# Substitutions in an antibody Fv against a chitin-binding type-3 domain-containing protein

Target, a chitin-binding type-3 domain-containing protein from Pseudomonadota: MNLEELIAKTCVIGVSYFDTNGELMKQTQFAGQVLKVDAELGITVQLRHTDTSVQQADFIVPPNLDAWFKAPPGHYKHAPSGVDMENPDYLVTWNVYRTQENKPEGQHEWWEWVPNTERPQVGQDAGAG

Starting Fv, numbered sequentially along each chain: VH: QVQLVQSGAEVKKPGASVKVSCKASGYTFTKYIINWVRQATGQGLEWMGWMYSGLDHAGYAQKFQGRVTMTRNTSISTAYMELSSLRSEDTAVYYCARADARGPWDPTNGLDVWGQGTTVTVSS VL: QSVLTQPPSVSAAPGQKVTISCSGSSSDFRYDDIYWYQQLPGTAPKLLIYSNDKRPSGIPDRFSGSKSGTSATLGITGLQTGDEADYYCGTSDIVRQGDPVFGGGTKLTVL

Predicted complex (target, then binder):
Amino acid sequence: MNLEELIAKTCVIGVSYFDTNGELMKQTQFAGQVLKVDAELGITVQLRHTDTSVQQADFIVPPNLDAWFKAPPGHYKHAPSGVDMENPDYLVTWNVYRTQENKPEGQHEWWEWVPNTERPQVGQDAGAG
Amino acid sequence: QVQLVQSGAEVKKPGASVKVSCKASGYTFTKYIINWVRQATGQGLEWMGWMYSGLDHAGYAQKFQGRVTMTRNTSISTAYMELSSLRSEDTAVYYCARADARGPWDPTNGLDVWGQGTTVTVSS
Amino acid sequence: QSVLTQPPSVSAAPGQKVTISCSGSSSDFRYDDIYWYQQLPGTAPKLLIYSNDKRPSGIPDRFSGSKSGTSATLGITGLQTGDEADYYCGTSDIVRQGDPVFGGGTKLTVL
């Protein structure tokens, strides 16, 4: 699979945030459709929220396909996050760590995005109510 | 020496548009993010949006969605912010400011270099 | 939907120490990095503190930052008359990928 194959595909994105000690801080979810891909600037997802009055900026993830898994058929809902998607093409999972390492200017990573390479376990949605 | 130099003051009538420029020097323009922040007289700082200089890709604060456009011209290392349908409450100093991030998935409010500001006055 | 609250003003004499607080209204505040900016009269803001407690090159160590729970603090020791300015805290909302939020600002008066 290459980046360009993701254009127009739907996804549910799960993100887990960790502090400098590796302790889980927060988890969140988004649902959307891939608008653009770029090897340098990442994969841009147009978010879909159940409340149509909520405007969301596009969400961008690193261009690493190891985080992308074909989604089992199902209805994926998580009301607090505004996620409600039938049969998304992919599930996408990231672990995001607060970095302690300084990098040269123009290359700094404030948060390190690590793909969660374990295939999601059985079940039809992330955050089913 | 890293520097952001903005265009001069503007006086506009309600309903008009304004386009503020922000010329970068001393660094690789296309590797950084330009943010736009405004400040009305005696008020705090208000974020308007960001733009990736390398890809002409921008994100806008909800309040300004539909009225603001952020662009750039990489051949002259210059970012632009255009605000349309101006009203008196848009009277403010408009700043551009640079953020150091490897990619758009790694957001930061660490605005390490600021332009000098552009005063925009909207009056009838 | 973060709101950052700062006291509207603080004052102290030259040579003294002052602290400026910044508190978040959202439970997400504890996850977000806090930044501090100094705005001298008639000038653009300048970054003083990034990532809660780090100083950019050229910022003297009498400026310090800390963060605990739902509160962040800018500390200034050895106050000088040139420190009289507005000070803003700011944060990145990691859920919204850097939709910056600024505090309302604190006016520091050096008597």

All structures and effects on binding described here are computed predictions, not measurements.

## Heavy Thr108Asn / light Asp33Asn

Problem: Is this pair of substitutions an upgrade over the starting design?

Solution: No, it is predicted to be a sideways move, and the start remains the reference. Light Asp33 forms a salt bridge with target Arg98, whereas neutral Asn33 hydrogen-bonds to target Glu109, perhaps compensating. Light Tyr31 loses its hydrogen bond to the backbone of target Met25. Heavy position 108 makes no lasting contact either way.

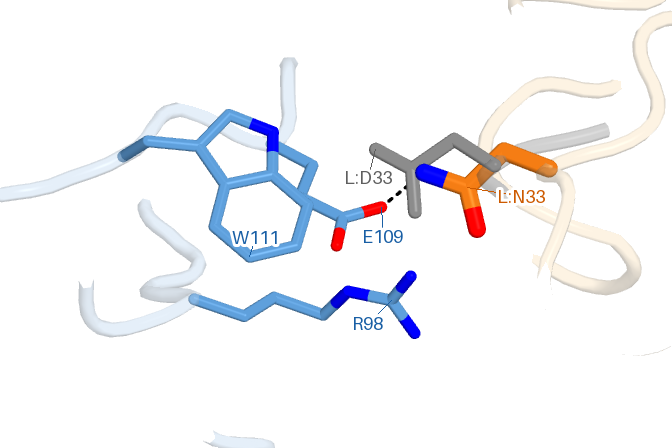
Light Asp33Asn near target Arg98, Glu109 and Trp111, with the old side chain gray, the new one orange and the target's residues blue. Here and below, any dashes link polar atoms that lie close in one sampled model; a bond that most other predictions lack is treated as absent in the text.

## Light Asp28Tyr/Arg30Thr

Problem: Does light Asp28Tyr/Arg30Thr impair binding?

Solution: No, predicted binding is left intact, and the reference stays. Light Asp28 pairs its charge with target Lys26, while Tyr28 packs against that lysine, possibly an even exchange. Light Arg30 only grazes target Met25, so Thr30 has little to lose. Light Tyr50 gains a hydrogen bond to the backbone of target Gln107.

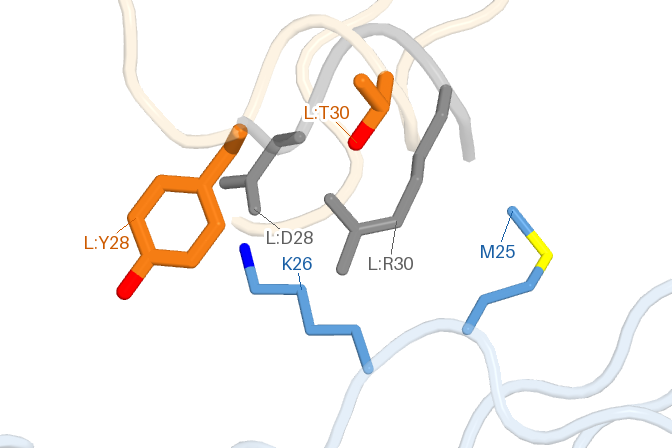
Light Asp28Tyr/Arg30Thr beside target Met25 and Lys26.

## Heavy Pro104Ile / light Ile94Val

Problem: With these substitutions, would the binder hold the target more firmly?

Solution: No, less firmly, according to the prediction. In the reference, heavy Pro104 rests against target Leu41 and Ile60, and light Ile94 against target Tyr17 and Trp111. The mutant cannot be placed reliably, so its contacts are unknown. Losing proline's rigidity or shortening the isoleucine could each be responsible.

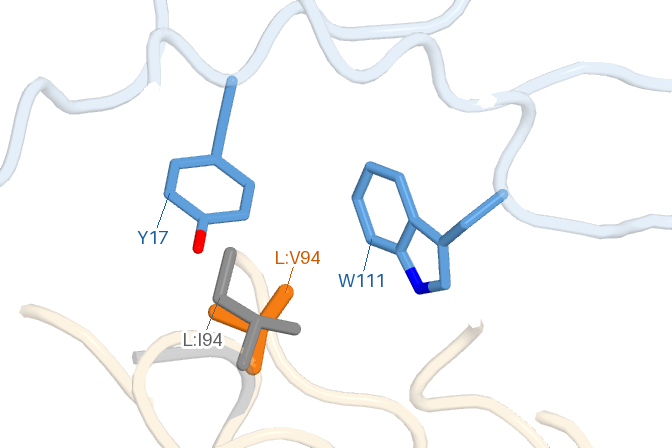
Light Ile94Val beside target Tyr17 and Trp111.

## Heavy Asp100Pro

Problem: What would you expect heavy Asp100Pro to do to binding strength, if anything?

Solution: It is predicted to strengthen it, and this mutant becomes the reference. Heavy Asp100, in CDR-H3, only brushes target Gly106, Gln107 and His108. Pro100 makes no stable contact, and heavy Trp105 loses touch with target Leu41, so the contacts do not explain the gain. Proline may stiffen the loop in a useful shape.

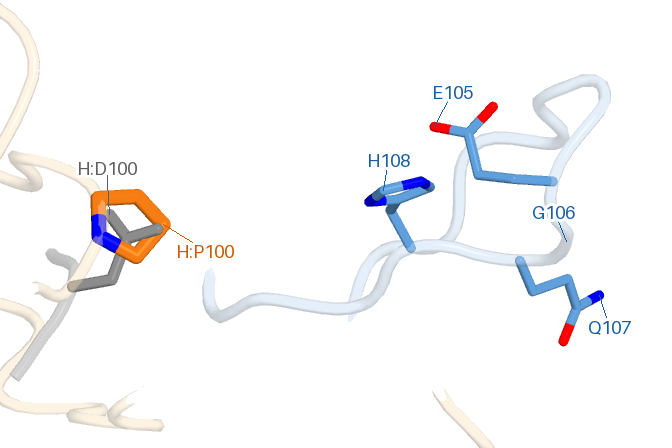
Heavy Asp100Pro near target Glu105, Gly106, Gln107 and His108.

## Heavy Trp105Tyr / light Gln97Tyr

Problem: Are these two tyrosines an upgrade over the reference?

Solution: No, they are a large predicted downgrade. Heavy Trp105 lies against target Gly42, Ile60, Val61, Pro62, Pro63 and Trp113. The smaller Tyr105 gives up Gly42 and Pro63, although its backbone hydrogen-bonds to Trp113. Light Tyr97 keeps glutamine's contacts with target Phe59 and the Ile60 backbone. The binder shifts, and heavy Asp106 loses its bond to the backbone of target Trp111. Poorer coverage of the nonpolar patch is a plausible cause, but neither substitution is isolated.

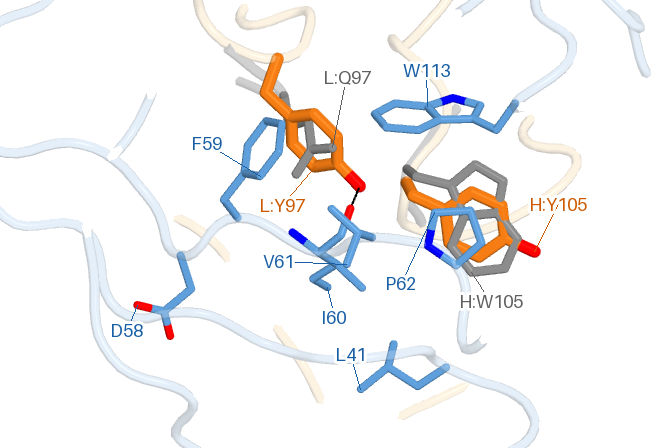
Heavy Trp105Tyr / light Gln97Tyr with target residues including Phe59, Ile60, Pro62 and Trp113.

## Heavy Leu55Lys / light Lys54Asn

Problem: Does this combination impair binding?

Solution: Yes, modelled binding is impaired. Heavy Lys55 keeps leucine's packing with target Glu40 and Leu41 and adds a salt bridge to target Asp38. Light Asn54, however, loses the lysine's salt bridge to target Glu109. The binder moves, and heavy Asp106 no longer bonds to the backbone of target Trp111. These losses may outweigh the new charge pair.

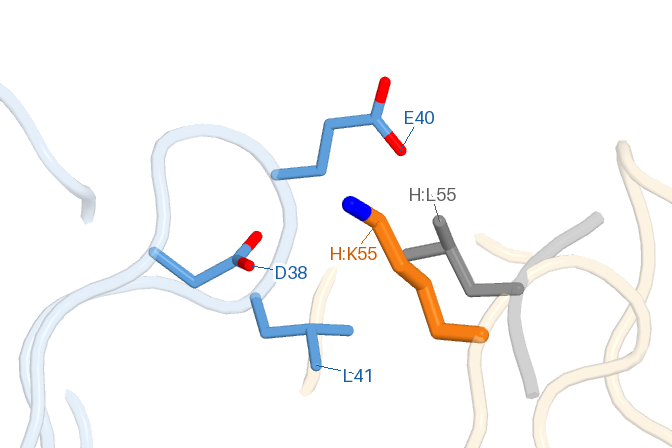
Heavy Leu55Lys beside target Asp38, Glu40 and Leu41.

## Heavy Tyr52Trp / light Ser51Lys

Problem: Would a binder carrying this pair grip the target more firmly?

Solution: No, its predicted grip is far weaker. Light Ser51 fits against target Glu109, whereas Lys51 only skims target Glu109 and Trp110, forming no salt bridge despite its charge. Neither aromatic residue at heavy position 52 makes a lasting contact. Extra bulk at either site may be the trouble, though the contacts hardly explain so large a drop.

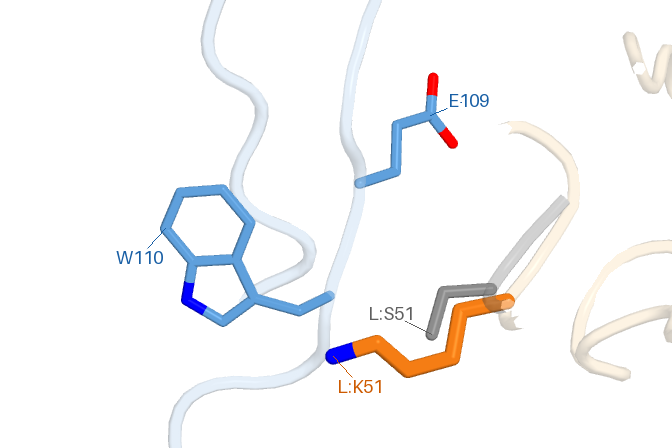
Light Ser51Lys near target Glu109 and Trp110, with the old binder laid onto the new pose.

## Light Ile34Val

Problem: What effect on binding, if any, would you expect from light Ile34Val?

Solution: Probably none, the prediction suggests, so the reference is unchanged. Neither side chain at this CDR-L1 position engages the target consistently, and removing one methyl group appears to be tolerated.

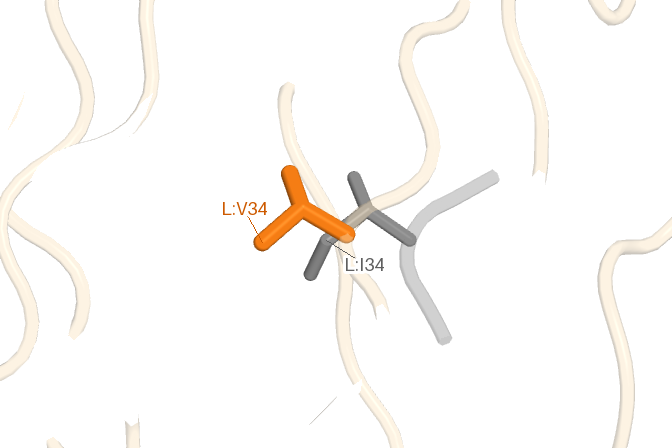
Light Ile34Val, with no target residue close enough to be drawn.

## Light Gln97Asn

Problem: Is light Gln97Asn an upgrade over the reference?

Solution: No, it is a predicted downgrade. Both amide residues pack against target Phe59 and hydrogen-bond to the backbone of target Ile60. Heavy Trp105 even regains target Leu41, and light Val95 reaches target Phe30. The contacts therefore leave the loss unexplained, although the shorter side chain may make the same bond with poorer geometry.

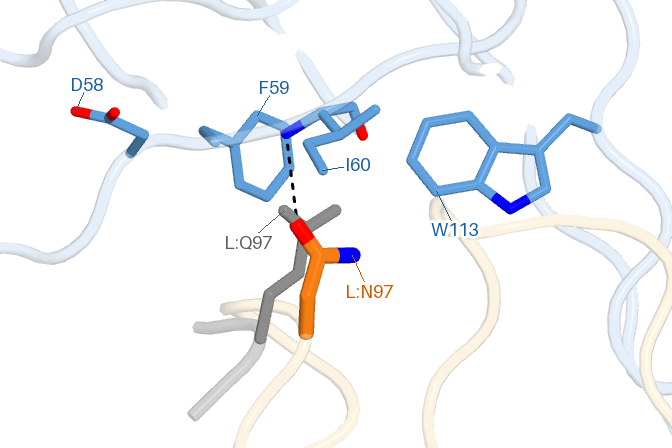
Light Gln97Asn near target Asp58, Phe59, Ile60 and Trp113.

## Heavy His57Leu/Trp105Phe

Problem: Does heavy His57Leu/Trp105Phe impair binding?

Solution: Yes, predicted binding is severely impaired. In the reference, heavy His57 leans on target Leu41, and heavy Trp105 covers the patch around target Pro62 and Trp113. No trustworthy pose emerges for the mutant. Phenylalanine may be too small for that patch, but the histidine substitution could also contribute.

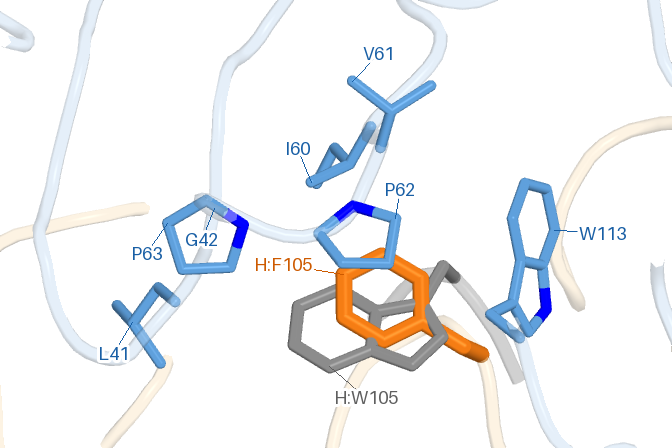
Heavy Trp105Phe with target residues including Gly42, Ile60, Pro62, Pro63 and Trp113.

## Heavy Gly103Arg/Leu111Phe

Problem: Given these substitutions, would the binder hold on more firmly?

Solution: Yes, more firmly in the prediction, and both pass into the new reference. Heavy Gly103 has no stable partner, while Arg103 forms a salt bridge with target Glu109. Heavy position 111 makes no lasting contact before or after, and heavy Leu55 loses target Glu40. The charge pair is an appealing explanation, but this mutant alone cannot assign the credit.

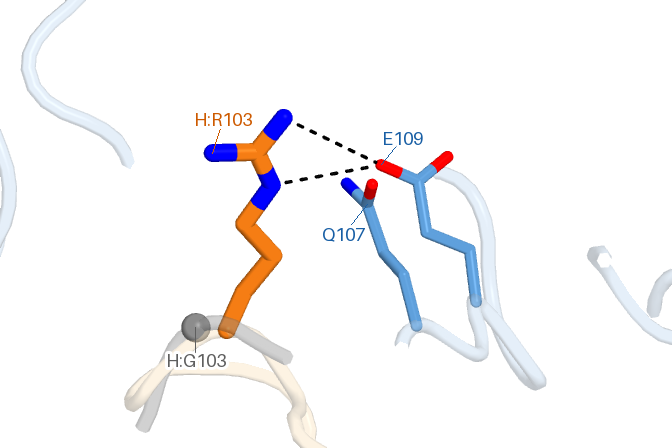
Heavy Gly103Arg beside target Gln107 and Glu109.

## Heavy Tyr27Val/Pro104Asn

Problem: How would you expect this pair to affect binding strength, if at all?

Solution: It is predicted to weaken it. Heavy Pro104 packs against target Leu41 and Ile60. Asn104 keeps Ile60 but exchanges the Leu41 packing for a hydrogen bond to that residue's backbone. Heavy Val27 loses the tyrosine's faint touch on target Glu105. The binder repositions, making new polar contacts while heavy His57 leaves target Leu41. That leucine may prefer nonpolar partners, though the two substitutions are not separated.

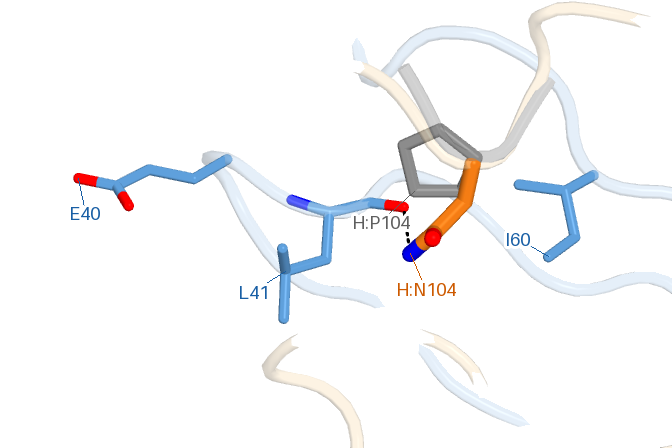
Heavy Pro104Asn beside target Glu40, Leu41 and Ile60.

## Heavy Arg103Gly/Trp105Tyr

Problem: Is heavy Arg103Gly/Trp105Tyr an upgrade for binding?

Solution: No, it is computed to be a downgrade. Glycine removes the salt bridge to target Glu109. Tyrosine keeps target Ile60, Val61, Pro62 and Trp113 but lacks tryptophan's reach to Leu41, Gly42 and Pro63, and the binder settles differently. Either loss could account for the result.

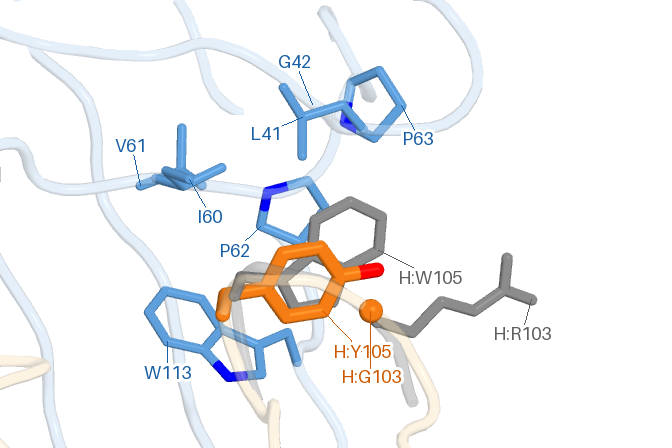
Heavy Arg103Gly/Trp105Tyr with target residues including Leu41, Gly42, Ile60, Pro63 and Trp113.

## Heavy Arg103Gly

Problem: Does heavy Arg103Gly impair binding on its own?

Solution: Yes, predicted binding is impaired. The salt bridge to target Glu109 disappears, and a new hydrogen bond from the light Val95 backbone to target Tyr17 apparently cannot replace it. Because heavy Phe111 is still present, this mutant isolates the value of the arginine, which stays in the reference.

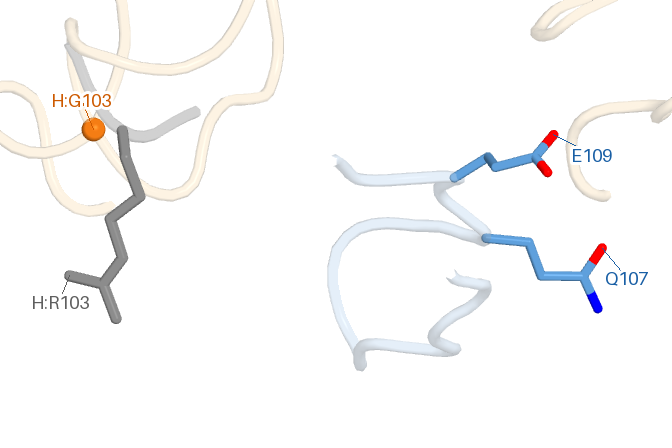
Heavy Arg103Gly beside target Gln107 and Glu109.

## Light Gln97Trp

Problem: With light Gln97Trp, would the binder hold the target more firmly?

Solution: No, less firmly, as modelled. Light Gln97 lies against target Phe59 and bonds to the backbone of target Ile60. Trp97 does neither, merely grazing target Phe30 as the binder shifts. This strand seems to suit a slender, flexible amide better than a bulky indole.

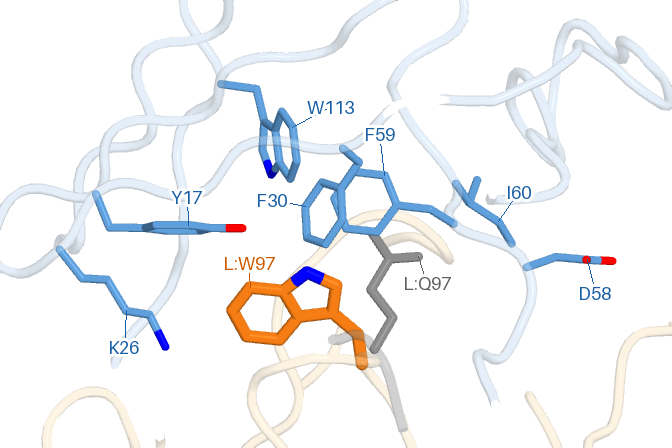
Light Gln97Trp with target residues including Phe30, Phe59 and Ile60.

## Heavy Asp106Asn

Problem: What, if anything, would you expect heavy Asp106Asn to do to binding?

Solution: It is predicted to strengthen it, making this mutant the reference. Heavy Asp106 has only a marginal contact with target Trp111 in the outgoing reference. Asn106 packs against Trp111 and hydrogen-bonds to its backbone, as well as to target Glu109 and Trp113. An amide can donate hydrogen bonds and avoids repelling the glutamate, which likely explains the fit. As the binder adjusts, heavy Gln62 bonds to target Gln55, heavy Pro100 meets target Gly106, and the heavy Arg103 backbone bonds to target Glu109.

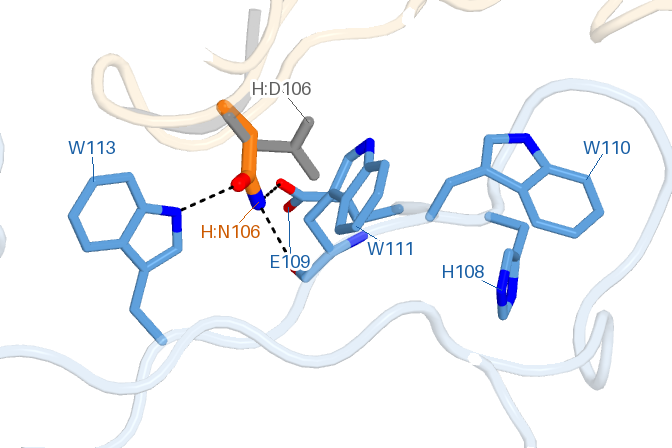
Heavy Asp106Asn near target His108, Glu109, Trp110, Trp111 and Trp113.

## Heavy Asn106Tyr

Problem: Is heavy Asn106Tyr an upgrade over the reference?

Solution: No, it is a steep predicted downgrade. Heavy Tyr106 still bonds to target Glu109 and packs against Glu109, Trp111 and Trp113, but its hydrogen bonds to Trp113 and the Trp111 backbone are gone. Among other rearrangements, heavy Arg103 loses its backbone bond to target Glu109 and gains a salt bridge to target Glu40. Added ring packing seems a poor replacement for asparagine's compact hydrogen-bond network.

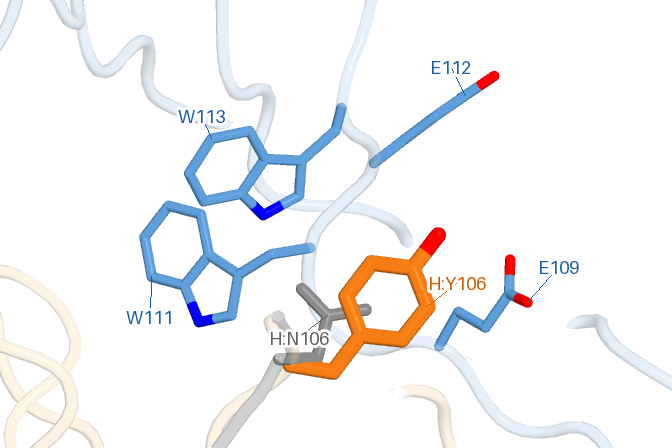
Heavy Asn106Tyr near target Glu109, Trp111, Glu112 and Trp113.

## Heavy Asp100Pro/Gly103Arg/Asp106Asn/Leu111Phe

The best-ranked variant carries these four substitutions and the starting light chain. It is predicted to bind far better than the start, with a confidently modelled interface.

Its sequence: VH: QVQLVQSGAEVKKPGASVKVSCKASGYTFTKYIINWVRQATGQGLEWMGWMYSGLDHAGYAQKFQGRVTMTRNTSISTAYMELSSLRSEDTAVYYCARAPARRPWNPTNGFDVWGQGTTVTVSS VL: QSVLTQPPSVSAAPGQKVTISCSGSSSDFRYDDIYWYQQLPGTAPKLLIYSNDKRPSGIPDRFSGSKSGTSATLGITGLQTGDEADYYCGTSDIVRQGDPVFGGGTKLTVL

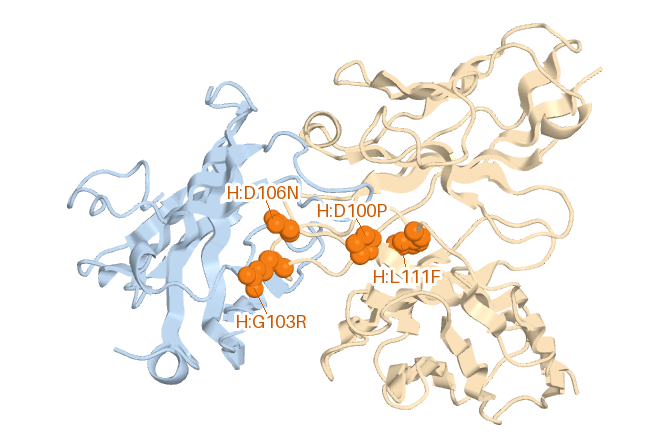
The whole final complex, with the target pale blue, the binder pale orange and the side chains that differ from the start as orange spheres.

## What this target wants from a binder

The predictions favor an interface centred on CDR-H3. Heavy position 103 does better with arginine than glycine beside target Glu109, although the final model shows packing and a backbone hydrogen bond there instead of a salt bridge. Heavy position 106 favors asparagine, a small neutral amide that bonds to target Glu109, Trp111 and Trp113, over aspartate or tyrosine. Proline is preferred to aspartate at heavy position 100, possibly for loop shape, while the contribution of heavy Phe111 is unresolved.

Heavy Pro104 and Trp105 cover the nonpolar surface around target Leu41, Ile60 to Pro63, and Trp113. Every mutant replacing either fares worse, though always alongside a second substitution, so the rigid proline and the broad indole look worth keeping.

On the light chain, the predictions favor Gln97 at the backbone of target Ile60 over shorter asparagine or bulkier tryptophan. Paired substitutions give weaker grounds for keeping light Ser51, Lys54 and Ile94, whereas the salt bridges of light Asp28 and Asp33 appear exchangeable. Avoid shrinking heavy Trp105, placing large rings at the two amide positions, or assuming that an added contact means tighter predicted binding.